# Nanobody substitutions against a putative bacterial MerP

Target, putative MerP (possibly a single domain of it): MKILSILLIFWLGMGEGDKDIQKTEIKTSAVCDHCKERLDKALKEVEGLKYAFLDLKTFNLKVKYDAEIISLDEIRTLVSKIGYDADDVPANPASYDKLDGCCKKGAH

Starting nanobody, numbered sequentially along the chain like the target: EVQLVESGGGVVQPGGSLRLSCVASRIPEPIPLMAWYRQTPGNQRDWLATISLDGNTRYADSVKGRFTVSRDNAKNTVYLQMNSLRPEDTALYYCRDALGNYWGQGTLVTVSS

In silico complex, binder last:
Amino acid sequence: MKILSILLIFWLGMGEGDKDIQKTEIKTSAVCDHCKERLDKALKEVEGLKYAFLDLKTFNLKVKYDAEIISLDEIRTLVSKIGYDADDVPANPASYDKLDGCCKKGAH
Amino acid sequence: EVQLVESGGGVVQPGGSLRLSCVASRIPEPIPLMAWYRQTPGNQRDWLATISLDGNTRYADSVKGRFTVSRDNAKNTVYLQMNSLRPEDTALYYCRDALGNYWGQGTLVTVSS
């Protein structure tokens, strides 16, 4: 295991302790630049959510998160609370109603 | 316009216990993700624990095994049970709606002999 030991020493000496970082995509109903801005603002300070980027070609939210702090289901719930579908989690109805018209289903 | 109020802080000896409460008001529905933080003077707020609407919990390594978060959705209240308290646990403790900018005013915990 000499190669693995060297890589572990290199990793520990170079990394800052990313323990359980996961990367995935969440399919959303977010389709426009206003949706992207709303998601960016709402998710910016969520603990454990390191990165969130709405891809306007796919309508997927690319996420990088610390699974020791926040789960994927919890991220889906937060996206729902912002007003968008998140995989199998439907948008929170009250939050959806508050979206601008361009962000609602059927606007495009 | 969510309002969060922490309570239950006080002075306790090392090895002692306290139970903090965070009551949420002015909300149309239960907050899906609530978190506890603490802050010492001159430092950033440190994340301690998170609890989901379904009761799933996560803890920072520094408090794992000593602190327990729970919630009572009927009362819109989240609790932090703190056991085996140490002087380094002395801080101002906050609850937070994980999605919004809503913080409580904080409750002070002092652990000293």

All structures and outcomes here are computer predictions, not measurements of binding.

## A98M

Replacing A98 in the binder's CDR3 with methionine makes the modelled interaction much stronger. Alanine only grazes the target's E45 and V46, whereas the longer, flexible methionine lies against V46 and E47. Better coverage of this target loop probably explains the gain, which comes even though binder R96 loses its salt bridge to E45. This mutant becomes the incumbent, the design to beat.

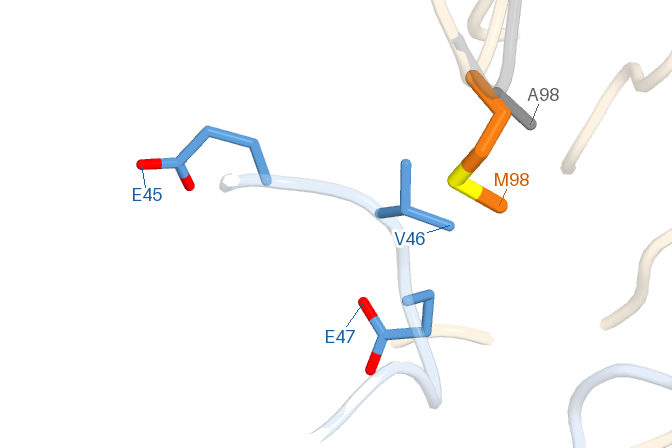
A98M beside target E45, V46 and E47, with the old side chain gray, the new one orange and target residues blue. Here and below, any dashes link polar atoms that lie close in one sampled model; the text follows the consensus of the predictions, so the two can differ.

## N101S

With N101S, also in CDR3, the mutant comes out ahead in the prediction. Asparagine just brushes target E45, and the smaller serine has no lasting contact at all. Binder L99 also slips away from target A42, so the contacts do not explain the improvement. S101 joins M98 in the incumbent.

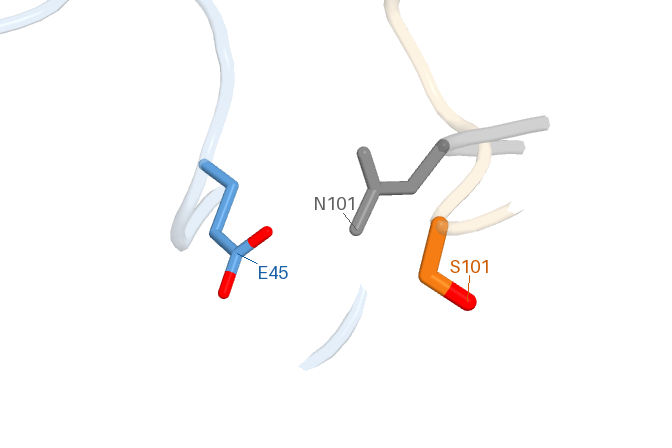
N101S near target E45.

## G100W

The modelled interaction weakens when G100 in CDR3 becomes tryptophan. Glycine makes no stable contact, while tryptophan rests against target R38, K41 and A42 and forms a backbone-to-backbone hydrogen bond with A42.

Elsewhere, binder P32 and S52 gain contact with target L78 and E74, and R96 recovers its salt bridge. Binder R58, however, loses its contact with target S71 and its hydrogen bond to the backbone of A67. The bulky ring may gain one patch at the expense of the fit elsewhere. The incumbent keeps G100.

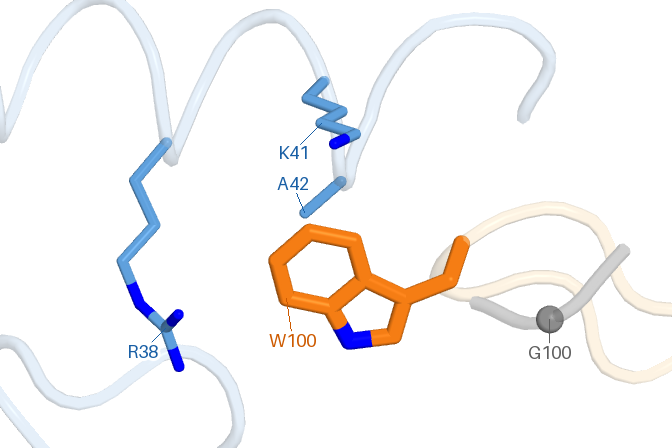
G100W with target R38, K41 and A42.

## R96M and G100W

Combining R96M with G100W in CDR3 puts the mutant far behind in the prediction. It has no reliable docked arrangement from which to read new contacts. In the incumbent, R96 donates a hydrogen bond to the backbone of target E45, which a methionine side chain cannot do. That loss may add to the cost of tryptophan, and neither substitution is kept.

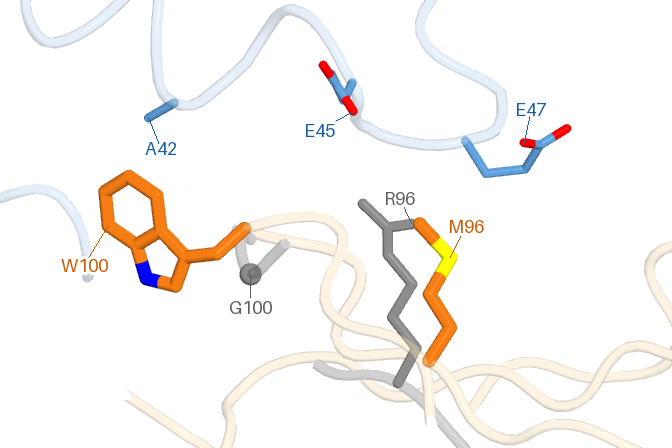
R96M and G100W near target A42, E45 and E47.

## P28T and M98Q

P28T in CDR1, together with M98Q in CDR3, strengthens the modelled interaction. Neither proline nor threonine at 28 touches the target consistently. At 98, methionine's contact with target V46 and E47 gives way to a hydrogen bond from glutamine to the E47 backbone. Glutamine has similar reach but ends in an amide, which suits a loop with backbone groups available.

Binder R96 regains its salt bridge to E45, and S52 and L99 settle against target E74 and A42, although R58 loses its hydrogen bond to A67. The glutamine bond is a plausible cause, but the credit belongs to the pair, since threonine could alter CDR1 indirectly. The new incumbent carries T28, Q98 and S101.

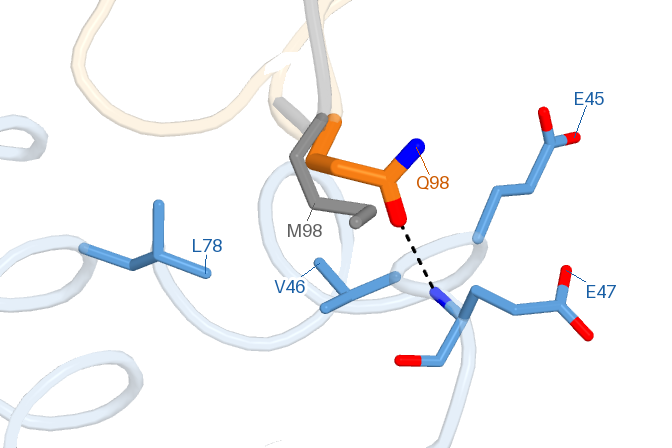
M98Q among target E45, V46, E47 and L78.

## L33A

Shortening L33 in CDR1 to alanine leaves the modelled interaction far weaker. Leucine nestles against target I70, E74 and L78, and without it the nanobody cannot be placed with confidence. A lone methyl group probably leaves this largely hydrophobic patch unfilled. L33 stays.

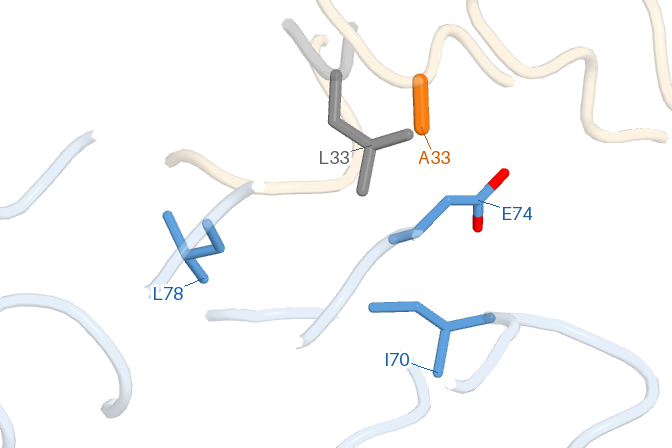
L33A facing target I70, E74 and L78.

## R96M

On its own, the CDR3 substitution R96M falls far behind in the prediction. The incumbent's arginine engages target E45 in three ways: it lies against the residue, hydrogen-bonds to its backbone and pairs with its negative charge. Methionine offers length without those polar interactions, and no dependable complex emerges. Losing arginine is therefore costly even without W100, and R96 is retained.

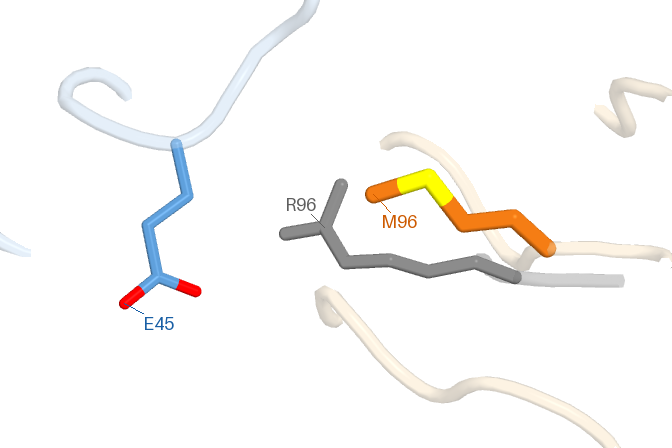
R96M beside target E45.

## S52G

S52G in CDR2 leaves the modelled interaction essentially unchanged. Serine touches target E74, while glycine makes no lasting contact, so this small contact appears to contribute little. The incumbent keeps its serine.

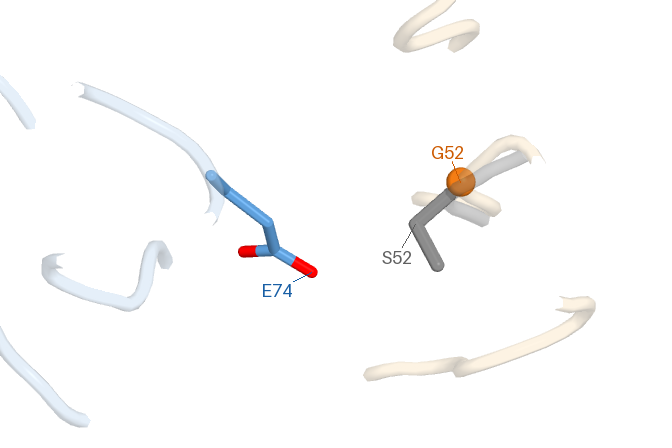
S52G near target E74.

## G100W with T28 and Q98

Made in the present incumbent, G100W comes out about level in the prediction. Where glycine has no steady partner, tryptophan again meets target R38, K41 and A42, with the same backbone hydrogen bond to A42. Binder S101 now touches and hydrogen-bonds to target E45, and P32 reaches L78, but R58 loses contact with I70.

The same substitution was harmful earlier, so its effect seems to depend on the surrounding sequence. In neither setting does the extra contact bring a predicted gain, and G100 remains.

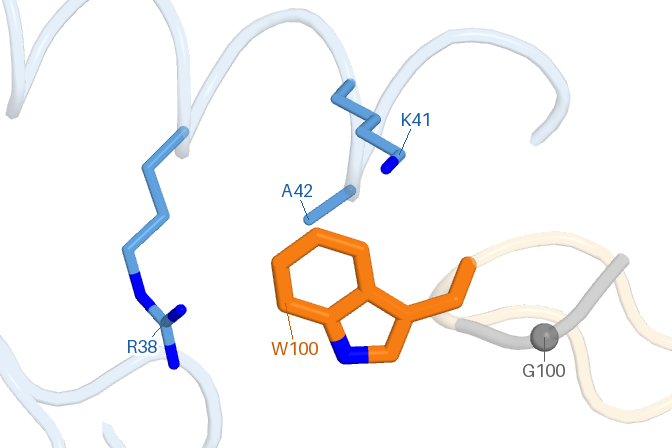
G100W alongside target R38, K41 and A42.

## P32G and R58S

The modelled interaction becomes much weaker with P32G in CDR1 and R58S in CDR2. In the incumbent, P32 leans on target K81, while R58 runs along I69, I70 and S71 and forms a salt bridge with E74. The mutant has no trustworthy binding position. Glycine may loosen CDR1, and serine lacks arginine's reach and charge, but their effects cannot be separated. Both are discarded.

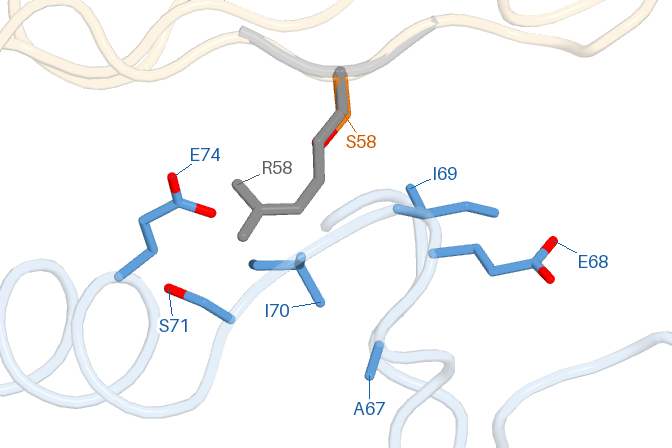
R58S, with the mutant overlaid on the earlier design's pose, near target I69, I70, S71 and E74.

## P32R

Arginine in place of P32 in CDR1 sends the mutant far behind in the prediction. Proline provides a compact, uncharged surface against target K81 and restrains the binder's backbone. Arginine could disturb the loop and bring a positive charge close to that lysine, though the modelled complex is too uncertain to confirm either. The incumbent is unchanged.

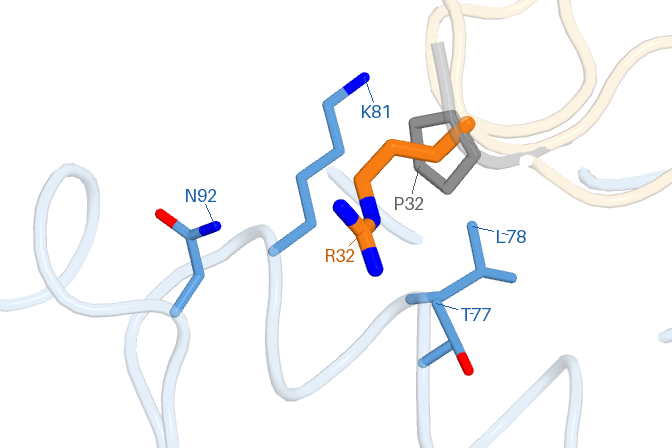
P32R near target T77, L78, K81 and N92.

## E29D and S52R

Pairing E29D in CDR1 with S52R in CDR2 greatly weakens the modelled interaction. E29 forms a salt bridge with target K81 and a hydrogen bond with N92, and aspartate keeps the charge but is one carbon shorter. At 52, a long arginine replaces the small serine beside target E74. Lost reach or crowding could each be responsible, and no convincing complex is found to tell them apart. Neither substitution goes forward.

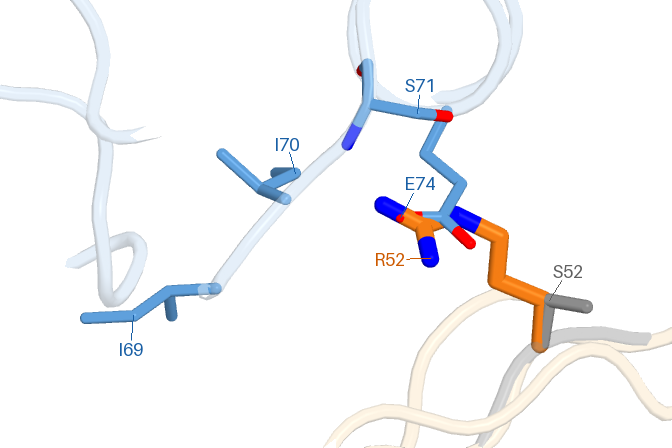
S52R, with the mutant superimposed on the earlier design's pose, beside target I69, I70, S71 and E74.

## E29I and R58W

A mutant carrying E29I in CDR1 and R58W in CDR2 finishes far behind in the prediction, and its placement on the target is unreliable. Isoleucine cannot reproduce E29's polar bonds to target K81 and N92. Tryptophan might cover I69 and I70, but it cannot replace R58's salt bridge to E74. Two charge pairs are removed at once, so the cost of each is unknown. E29 and R58 stay.

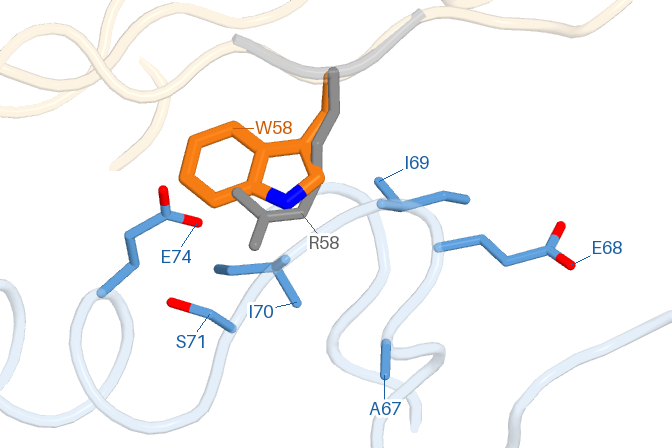
R58W, with the mutant laid over the earlier design's pose, near target I69, I70, S71 and E74.

## R96V

Under R96V in CDR3, the modelled interaction weakens sharply. Short, nonpolar valine can supply neither the salt bridge nor the backbone hydrogen bond that arginine makes with target E45, and again no clear binding arrangement appears. Together with R96M, this suggests that a hydrophobic side chain is not enough here. The incumbent stands.

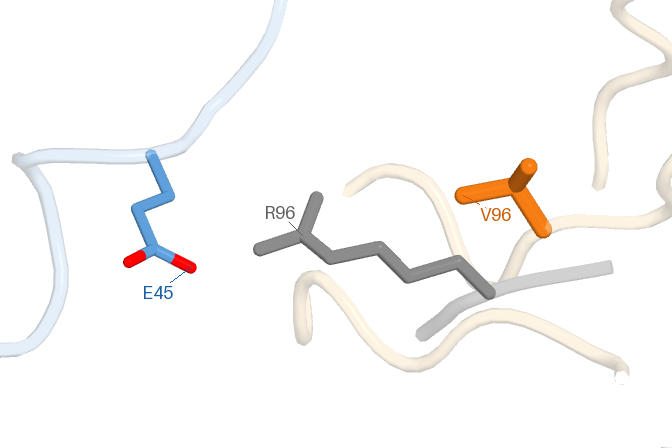
R96V next to target E45.

## Q98A

Returning CDR3 position 98 to its original alanine puts the mutant far behind in the prediction. The hydrogen bond to the backbone of target E47 disappears. Alanine instead touches target L78, and binder P32 picks up T77, but these contacts evidently do not compensate. Methionine and glutamine have each outperformed alanine, which suggests that reaching the loop around E47 is what matters. Q98 is kept.

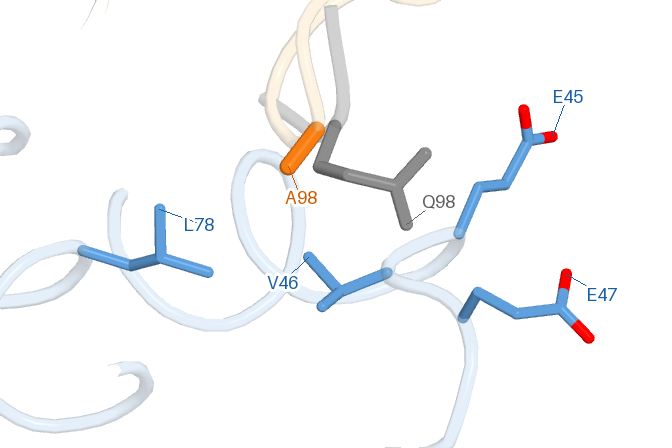
Q98A among target E45, V46, E47 and L78.

## R96K and L99R

Together, R96K and L99R in CDR3 make the modelled interaction much weaker, leaving no credible docked complex. Lysine preserves the positive charge facing target E45 but has less reach and fewer hydrogen-bonding options than arginine. L99 sits among target A42, L78, K81 and I82, a mostly nonpolar helical surface where arginine would probably be poorly accommodated. Whether lysine alone would be tolerated remains open, and neither substitution is adopted.

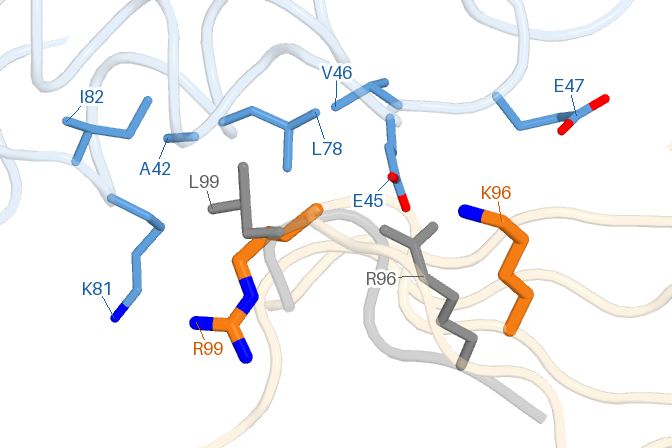
R96K and L99R with target A42, E45, L78, K81 and I82.

## S52K

With lysine replacing S52 in CDR2, the mutant comes out far behind in the prediction. Serine's simple contact with target E74 becomes a salt bridge, but the whole nanobody shifts. In the binder's framework, Y37 gains hydrogen bonds to the backbone of target E45 and E47, and R45 pairs with target E45.

Meanwhile, binder E29 loses both K81 and N92, and P32 also leaves K81. Accommodating the long lysine seems to cost CDR1 contacts that are worth more than the new ones. S52 remains.

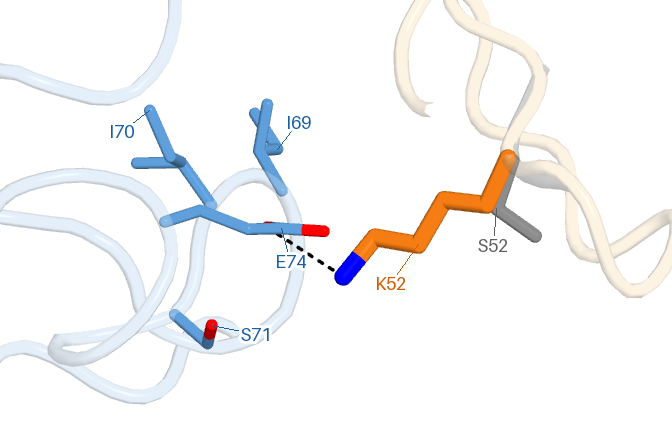
S52K, with the old binder overlaid on the new pose, beside target I69, I70, S71 and E74.

## The resulting design

The best design overall carries P28T, A98Q and N101S. Its complex is modelled with confidence, and its predicted interaction is much stronger than that of the starting nanobody.

Final sequence: EVQLVESGGGVVQPGGSLRLSCVASRITEPIPLMAWYRQTPGNQRDWLATISLDGNTRYADSVKGRFTVSRDNAKNTVYLQMNSLRPEDTALYYCRDQLGSYWGQGTLVTVSS

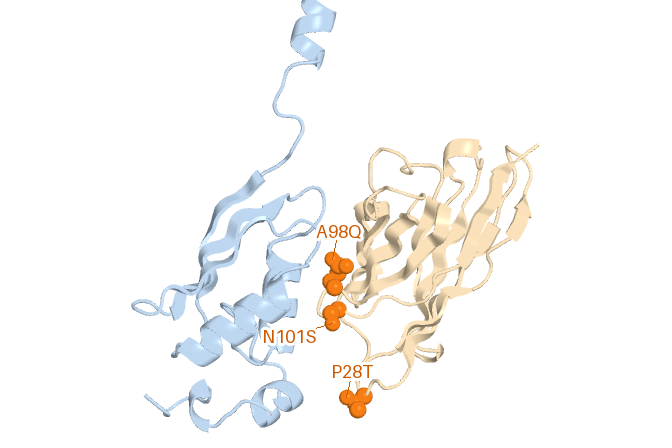
The final complex, with the target pale blue, the binder pale orange and side chains that differ from the start shown as orange spheres.

## What this target wants from a binder

The predictions favor polar side chains with enough reach to engage the target's E45–E47 loop. Arginine at binder position 96 meets both the charge and the backbone of E45. Position 98 does best with a long side chain, with glutamine bonding to the E47 backbone in the best design. Framework residues Y37 and W47 also contact E47, though neither was varied.

Against the target's helices, the models favor leucine at binder position 33, covering I70, E74 and L78, and proline at 32, beside K81. Binder L99 fills the neighbouring hydrophobic patch, while E29 and R58 pair with target K81 and E74. These three were changed only in double mutants, so their individual importance is less certain.

Small residues are sufficient at binder positions 52 and 100, and serine is preferred to asparagine at 101. The predictions argue against alanine at 33 or 98, hydrophobic replacements for R96, arginine at 32 and a long basic side chain at 52. An added contact or salt bridge is worth pursuing only if the rest of the modelled interface holds.